The target is a fibronectin type-III domain-containing protein from Clupeocephala, possibly just one domain of it: LLFSTTEFLFTPRGPQMFPCLTYLERNIRVDCEFPATYELPGPYCEYRQDGRLVGSTYPNAVTYVSIEDRRRSNVSLVSPTLCRLTWSPLADEKPFTYTCRVHQGNSWKENSMAVHHSEWSSLKTVRHGFCHW

The starting binder is a nanobody: EVQLVESGGGLVQTGDSLRLSCAASGSISTFATMAWFRQAPGKQRELVARVLGDGTANYADFAKVRFTISRDTAKQTVYLQMSSLRPEDTAVYYCAVRDQRGEYWGQGTQVTVSS

The two are predicted to dock like this:
């Protein structure tokens, strides 16, 4: 294993996103899992729906999130490598594309995923299920 | 379809060590996160440790000192080395894998630590 080989393994990797449905509340949870760099400051996570900021772990981020969205979102850093959004959807709400951006030190990486509401009977078609992690 | 098979559990005494193994049959992503969870009688399942595709590991507070997670990507296998075992470590230990396609769980292996 040579240094030149490991240098070619520095491909950009954004966080991995895992949507699921909370059992009791039927909230959408979007886990955002990322490799730790251990660079400071951070890690900090931001979640957006179609570009709109809906939650963040940054200090004072609440000032950039609408009052309506604040009541519907919870964002936390669950572990040094895992952020979690919990979102309370409205009954006929359109699906959003969720973006998770993770900042560590002076840089950031992000990923996006379309997440749809699904009825219990349609979980087979989207490979999203109830939350277990 | 991916199946996970745990092995290495058993009955041991306080202070003993055990090494759990979990092999995936079927192809999993090299970027998948592999993890160990445990569930003691009457308790909720809890994370023990996870290891990301790049080898980064996270541990529950109770596991940080005594347990080590590792993986062999070529064999699609995750290990949990448990040392200085205590009666409170008695539980069914479950292997889990999560990637973009979903999550997969093993059937569990019993670890019993006697006083």
């Amino acid at each position: 294993l040579l240094f030149s080989t490991t240098e070619f393994l520095f491909t950009p990797r954004g966080p991995q996103m895992f949507p699921c449905l909370t059992y009791l509340e039927r909230n959408i949870r979007v886990d955002c899992e990322f490799p730790a760099t251990y660079e400071l400051p951070g890690p900090y996570c931001e979640y957006r729906q179609d570009g709109r900021l809906v939650g963040s772990t940054y200090p004072n981020a609440v000032t950039y999130v609408s009052i309506e969205d604040r009541r519907r979102s919870n964002v936390s850093l669950v572990s040094p490598t895992l952020c979690r959004l919990t979102w309370s959807p409205l009954a006929d709400e359109k699906p959003f594309t969720y973006t998770c951006r993770v900042h560590q030190g002076n840089s950031w990486k992000e990923n996006s995923m379309a997440v749809h509401h699904s009825e219990w009977s349609s979980l087979k078609t989207v490979r999203h299920g109830f939350c277990h992690w | 379809e991916v199946q996970l098979v745990e092995s290495g559990g058993g009955l041991v005494q306080t202070g003993d060590s055990l090494r759990l193994s979990c092999a995936a049959s079927g192809s999993i992503s090299t970027f998948a996160t592999m993890a160990w969870f445990r569930q003691a009688p009457g308790k909720q399942r809890e994370l023990v440790a996870r290891v990301l595709g790049d080898g980064t590991a996270n541990y529950a507070d109770f596991a940080k000192v005594r347990f080590t997670i590792s993986r062999d990507t070529a064999k699609q296998t995750v290990y949990l080395q448990m040392s200085s075992l205590r009666p409170e470590d008695t539980a069914v230990y479950y292997c889990a894998v999560r990637d973009q396609r979903g999550e997969y769980w093993g059937q569990g292996t019993q670890v019993t630590v006697s006083s």

Numbering runs sequentially along each chain, without an antibody scheme. Every structure here is computed, and every statement about binding comes from a prediction of the interface, not a measurement.

The target's site combines strand residues, including Gln16, Phe18, Asp31, Glu33 and Ser79, with loop residues around Pro35, Thr81 and the terminal His132 and Trp133. At the start, target Trp133 lies against the binder's Thr33, Ala35, Phe37, Ala96 and Arg98, while binder Arg50 and Arg98 pair with target Glu33 and Asp31, respectively. Each round modifies the best design so far, the incumbent.

## Round 1: F31L, R50K, A96T

The variant with F31L, R50K and A96T may well bind far more tightly than the start. In CDR1, Leu31 keeps the backbone hydrogen bond to target Gln16 and adds packing on Pro12. In CDR2, Lys50 retains the salt bridge to target Glu33, while its hydrogen bond moves from Ser79 to Thr81. In CDR3, Thr96 packs on target Trp133 as alanine did, but also hydrogen-bonds to it. Any of these could contribute, and all three swaps go forward.

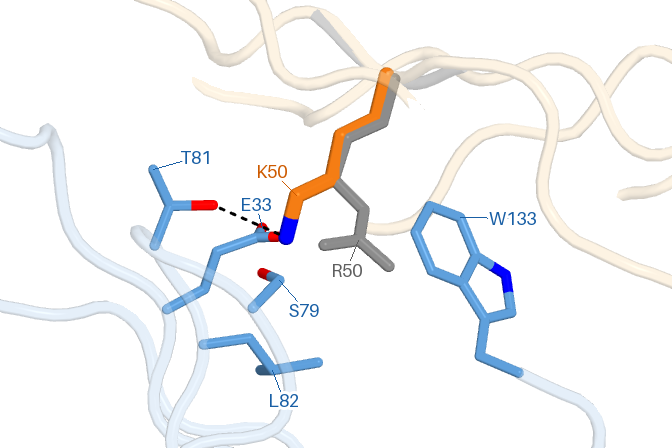
R50K near target Glu33, Ser79 and Thr81, with the old side chain gray, the new one orange and target residues blue. Each close-up shows one of several predicted models, with close polar atoms joined by dashes; only those that persist from model to model count as bonds in the text.

## Round 2: L52F, A57L, V97M

With L52F and A57L in CDR2 and V97M in CDR3, predicted binding worsens sharply. Binder Leu52 had rested on target Glu33 and Phe34, whereas Ala57 had no steady contact and Val97 only grazed Trp133. Each replacement is larger, so crowding is plausible, but the variant cannot be placed reliably enough to tell. The incumbent stays.

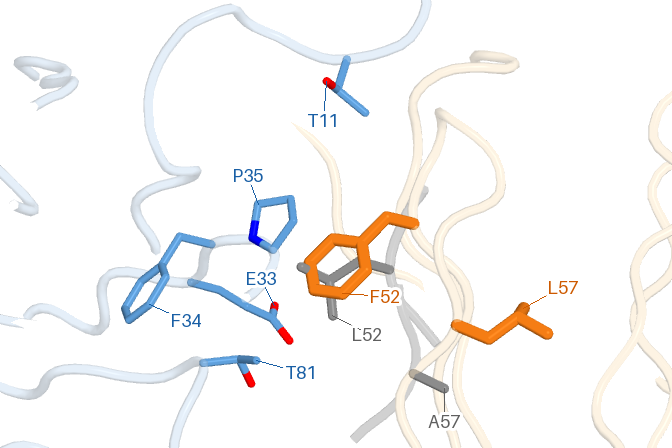
L52F and A57L with target Glu33, Phe34, Pro35 and Thr81.

## Round 3: K50Q

The sequence containing K50Q is predicted to bind much more loosely. Glutamine could still offer a hydrogen bond like the one from Lys50 to target Thr81, but it cannot form the salt bridge with Glu33. No dependable complex emerges, suggesting that the positive charge matters. Lys50 is retained.

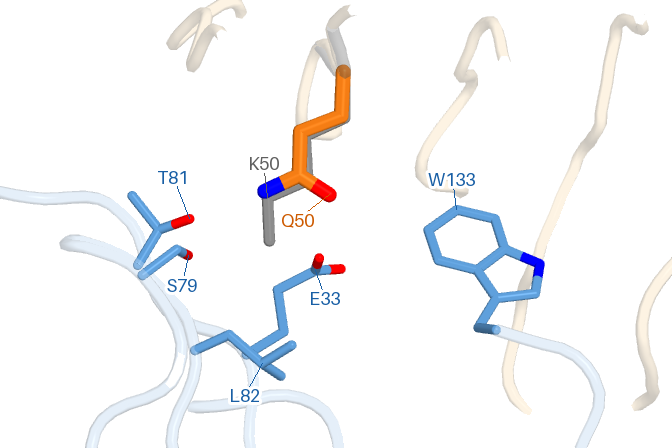
K50Q laid onto the earlier design's pose, beside target Glu33 and Thr81.

## Round 4: T56Q

Once T56Q is made, the modelled interaction is strengthened. In CDR2, Thr56 only brushed target Pro35, Ala36 and Thr81. Glutamine packs against Pro35 and Ala36 and hydrogen-bonds to the Ala36 backbone. Its extra length probably brings a polar group within reach of this loop. Gln56 joins the incumbent.

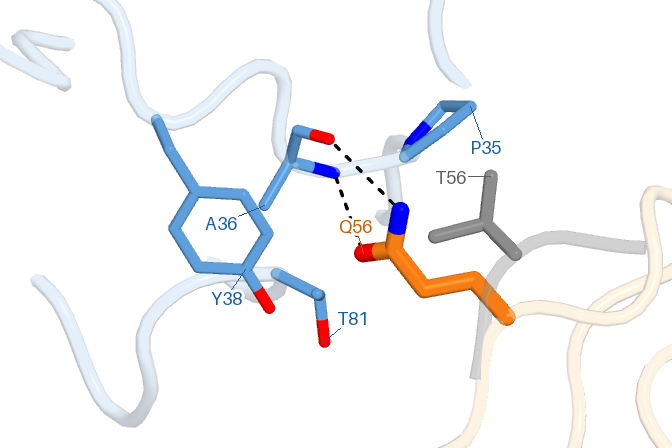
T56Q beside target Pro35, Ala36, Tyr38 and Thr81.

## Round 5: D54S, D99E

On this prediction, D54S and D99E together would make binding stronger. Ser54 in CDR2 sits on target Pro35 as aspartate did, and Glu99 in CDR3 remains at the fringe of target Gln16 and Phe18. Binder Leu52 shifts from target Phe34 and Pro35 toward Thr81, and binder Glu103 stops packing on His132. These contacts do not explain the gain. Both swaps are kept.

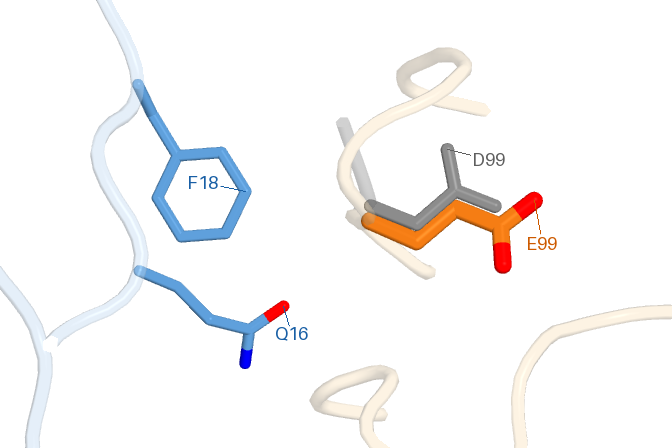
D99E near target Gln16 and Phe18.

## Round 6: L52F

Taken alone, the L52F variant may well bind far less tightly than the incumbent. Leu52 touches target Glu33 and Thr81, and the phenyl ring extends that to Phe34 and Pro35. Elsewhere, however, binder Arg98 loses a salt bridge it had acquired with target Glu33, and binder Glu103 loses its hydrogen bond to His132. The ring may gain its contacts by disturbing the overall fit. Leucine stays.

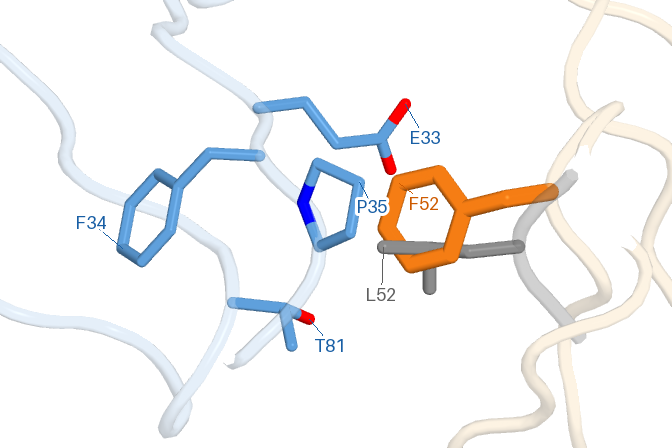
L52F against target Glu33, Phe34, Pro35 and Thr81.

## Round 7: L31Y, T33V, Q56T

For L31Y, T33V and Q56T together, computed binding worsens greatly. Binder Tyr31 keeps the backbone bond to target Gln16 and packs on Pro12. Val33, also in CDR1, preserves the packing on target Glu33 and Trp133 but lacks threonine's hydroxyl, which bonded to Glu33. Thr56 gives up the grip on target Pro35 and Ala36, undoing round 4. The lost hydrogen bonds are likely contributors, though the effects cannot be separated. None of the swaps is kept.

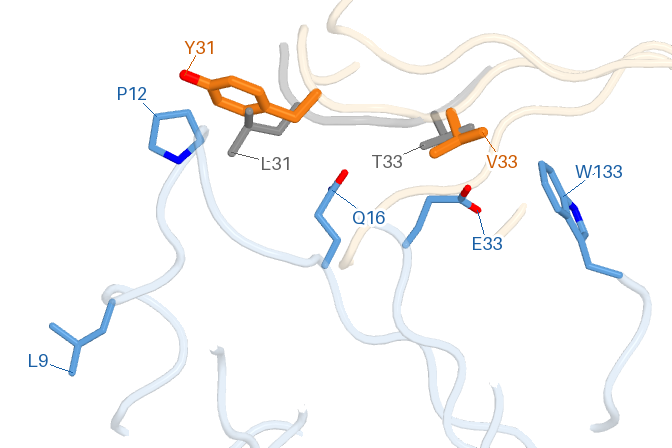
L31Y and T33V with target Pro12, Gln16, Glu33 and Trp133.

## Round 8: L52I

The sequence containing L52I is expected to bind more loosely. Isoleucine still packs on target Glu33 but trades Thr81 for Pro35, a modest change that does not clearly account for the result. Since both a ring and a branch nearer the backbone fare worse than leucine, this CDR2 position appears sensitive to shape. Leu52 remains.

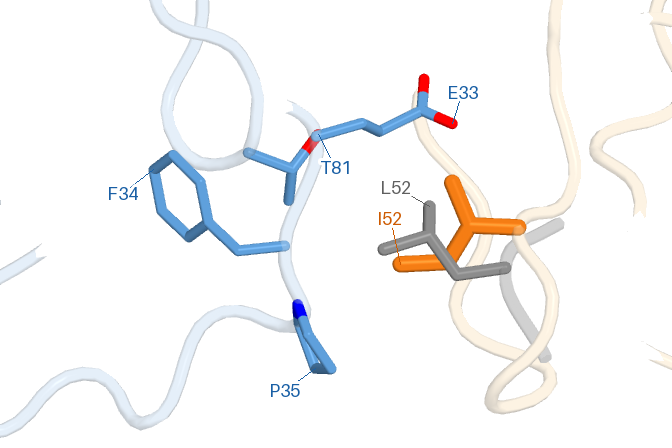
L52I beside target Glu33, Pro35 and Thr81.

## Round 9: T30N, K50R, E103L

Once T30N, K50R and E103L are made, the predicted interaction is severely undermined. Position 30 in CDR1 has no steady contact before or after. Arg50 lies on target Trp133, without lysine's links to Glu33 and Thr81. In CDR3, Leu103 packs on target His132 and Trp133 but cannot make glutamate's hydrogen bond to His132. Trading polar bonds for packing may be the cost, although arginine did pair with Glu33 in the starting design and cannot be blamed alone. The incumbent stands.

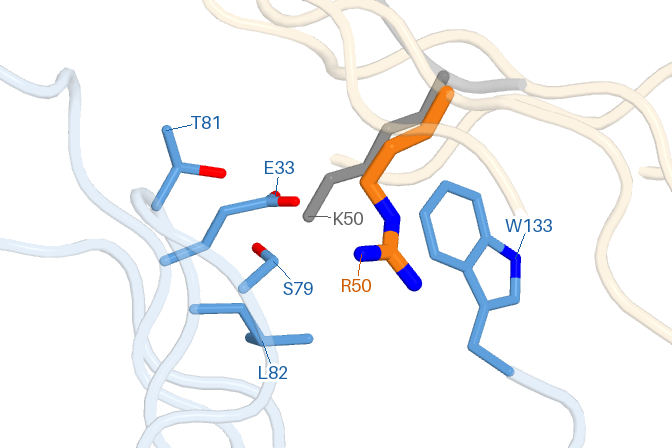
K50R among target Glu33, Ser79, Thr81 and Trp133.

## Round 10: T96L, R98A

On this prediction, T96L and R98A in CDR3 would make binding much weaker. Binder Thr96 had hydrogen-bonded to target Trp133, while Arg98 lay against Phe18 and Trp133 and paired with Asp31 and Glu33. Leucine has no hydroxyl, and alanine has neither reach nor charge. Either loss could matter, and the variant finds no convincing position on the target. Both swaps are dropped.

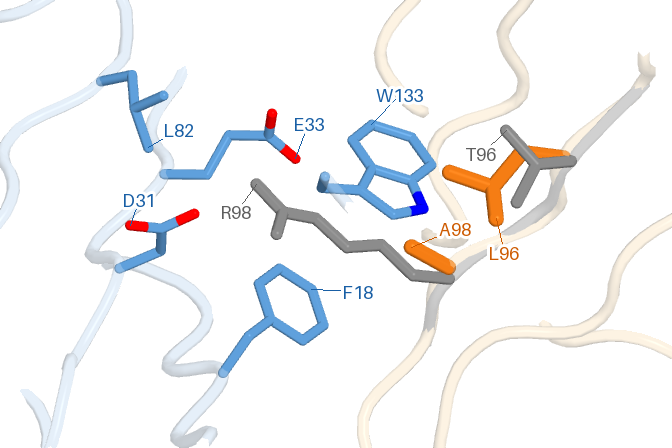
R98A and T96L laid onto the earlier design's pose, with target Phe18, Asp31, Glu33 and Trp133.

## Round 11: N58D

By itself, N58D may well tighten binding. In CDR2, Asn58 hydrogen-bonded to target Thr81, whereas aspartate bonds to both Ser79 and Thr81 and packs on the latter. A carboxylate is a good acceptor for such hydroxyls, which plausibly explains the gain. Binder Leu52 also moves off Thr81 and back onto target Phe34 and Pro35. Asp58 is carried forward.

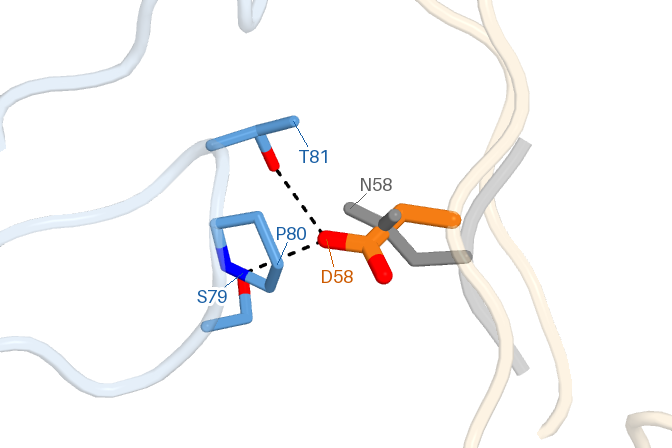
N58D beside target Ser79, Pro80 and Thr81.

## Round 12: L31P

With L31P, predicted binding roughly holds. Binder Pro31 keeps the backbone hydrogen bond to target Gln16 and adds packing there. That bond has now survived every side chain tried, which may explain the tolerance. Binder Arg98 loses its bridge to target Glu33 at little apparent cost, so that loss alone is unlikely to explain round 6. Without a clear gain, Leu31 stays.

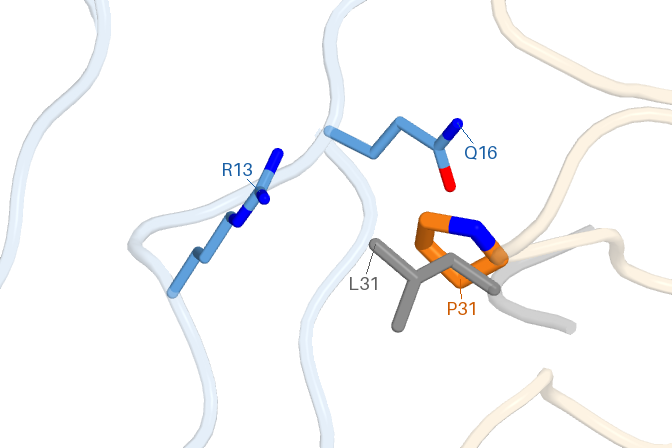
L31P near target Arg13 and Gln16.

## Round 13: K50E

The sequence containing K50E is predicted to bind far more loosely. Binder Lys50 had packed and paired with target Glu33 and bonded to Thr81. Glutamate would put a negative charge beside that carboxylate, and no reliable arrangement is found. Since neutral glutamine also fared badly, the missing salt bridge may be enough even without repulsion. Lysine stays.

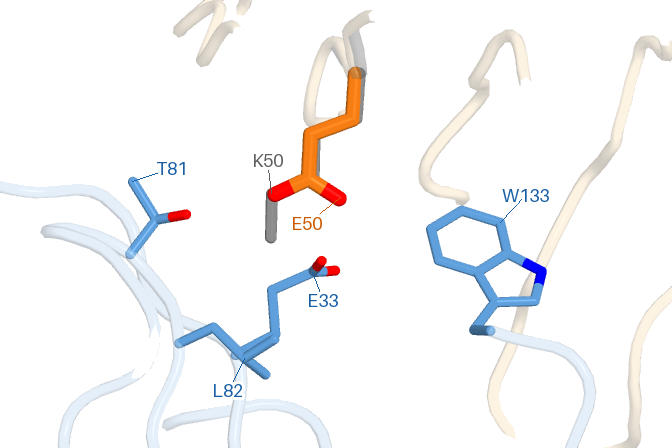
K50E laid onto the earlier design's pose, near target Glu33 and Thr81.

## Round 14: A35G, R98N

Once A35G and R98N are made, the modelled interaction is greatly weakened. Glycine removes the CDR1 methyl group that rested on target Trp133. Asparagine is short and neutral, a poor substitute for the arginine that reached target Asp31 and Glu33. The variant's placement is too uncertain to show new contacts, and neither swap is kept.

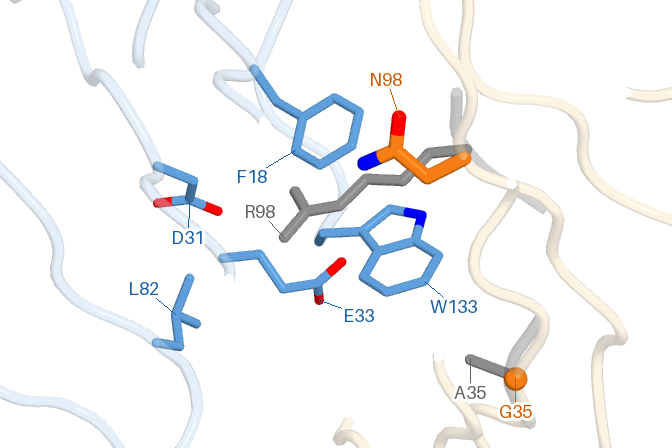
R98N and A35G laid onto the earlier design's pose, with target Asp31, Glu33 and Trp133.

## Round 15: R98V

On this prediction, R98V would make binding much weaker. Valine is hydrophobic, but probably too short to reproduce arginine's packing on target Phe18 and Trp133, and it cannot pair with Asp31 or Glu33. Again there is no trustworthy complex. Replacing binder Arg98 is thus costly by itself, which could account for rounds 10 and 14 as well. Arginine remains.

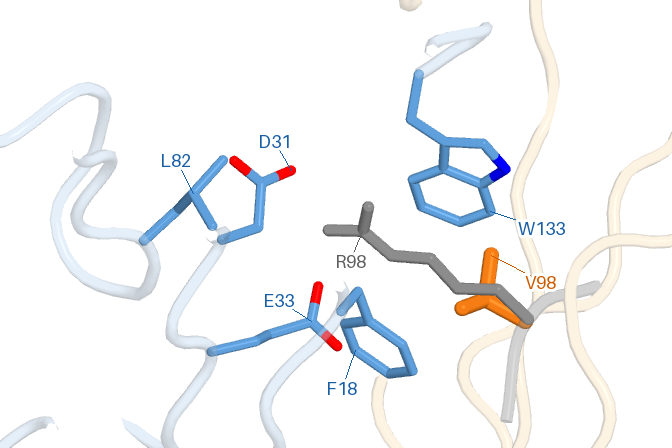
R98V laid onto the earlier design's pose, among target Phe18, Asp31, Glu33 and Trp133.

## What this target wants

The best design comes from round 11 and carries F31L, R50K, D54S, T56Q, N58D, A96T and D99E. Its interface is modelled with confidence, and it is predicted to bind far better than the start.

Its sequence is: EVQLVESGGGLVQTGDSLRLSCAASGSISTLATMAWFRQAPGKQRELVAKVLGSGQADYADFAKVRFTISRDTAKQTVYLQMSSLRPEDTAVYYCTVREQRGEYWGQGTQVTVSS

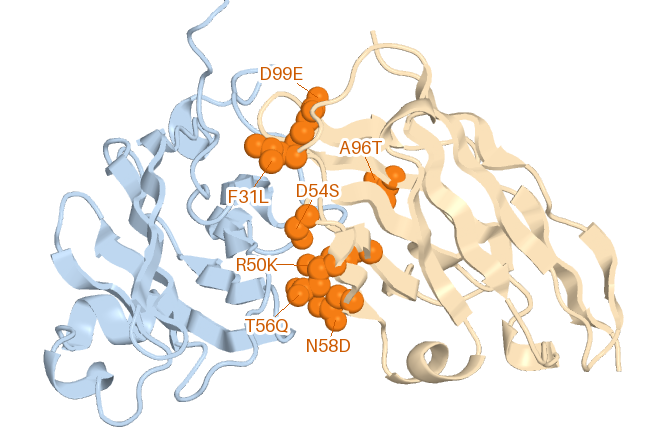
The final complex, with the target pale blue, the binder pale orange and side chains that differ from the start as orange spheres.

The predictions favor long, positive side chains facing the target's acidic strand: binder Lys50 for Glu33, and binder Arg98 for Asp31 and the neighbouring aromatics. In CDR2, they favor leucine at 52, glutamine at 56 to reach the target's Ala36 backbone, and aspartate at 58 for its Ser79 and Thr81 hydroxyls.

Around target Trp133 and His132, the best model uses the binder's small Thr33, Ala35 and Thr96, the framework aromatics Phe37 and Trp105, and the polar Glu103, though none was tested singly. Binder position 31 accepts leucine or proline about equally. The predictions argue against neutralizing or reversing the charge at 50, putting a short, uncharged residue at 98, or using phenylalanine or isoleucine at 52.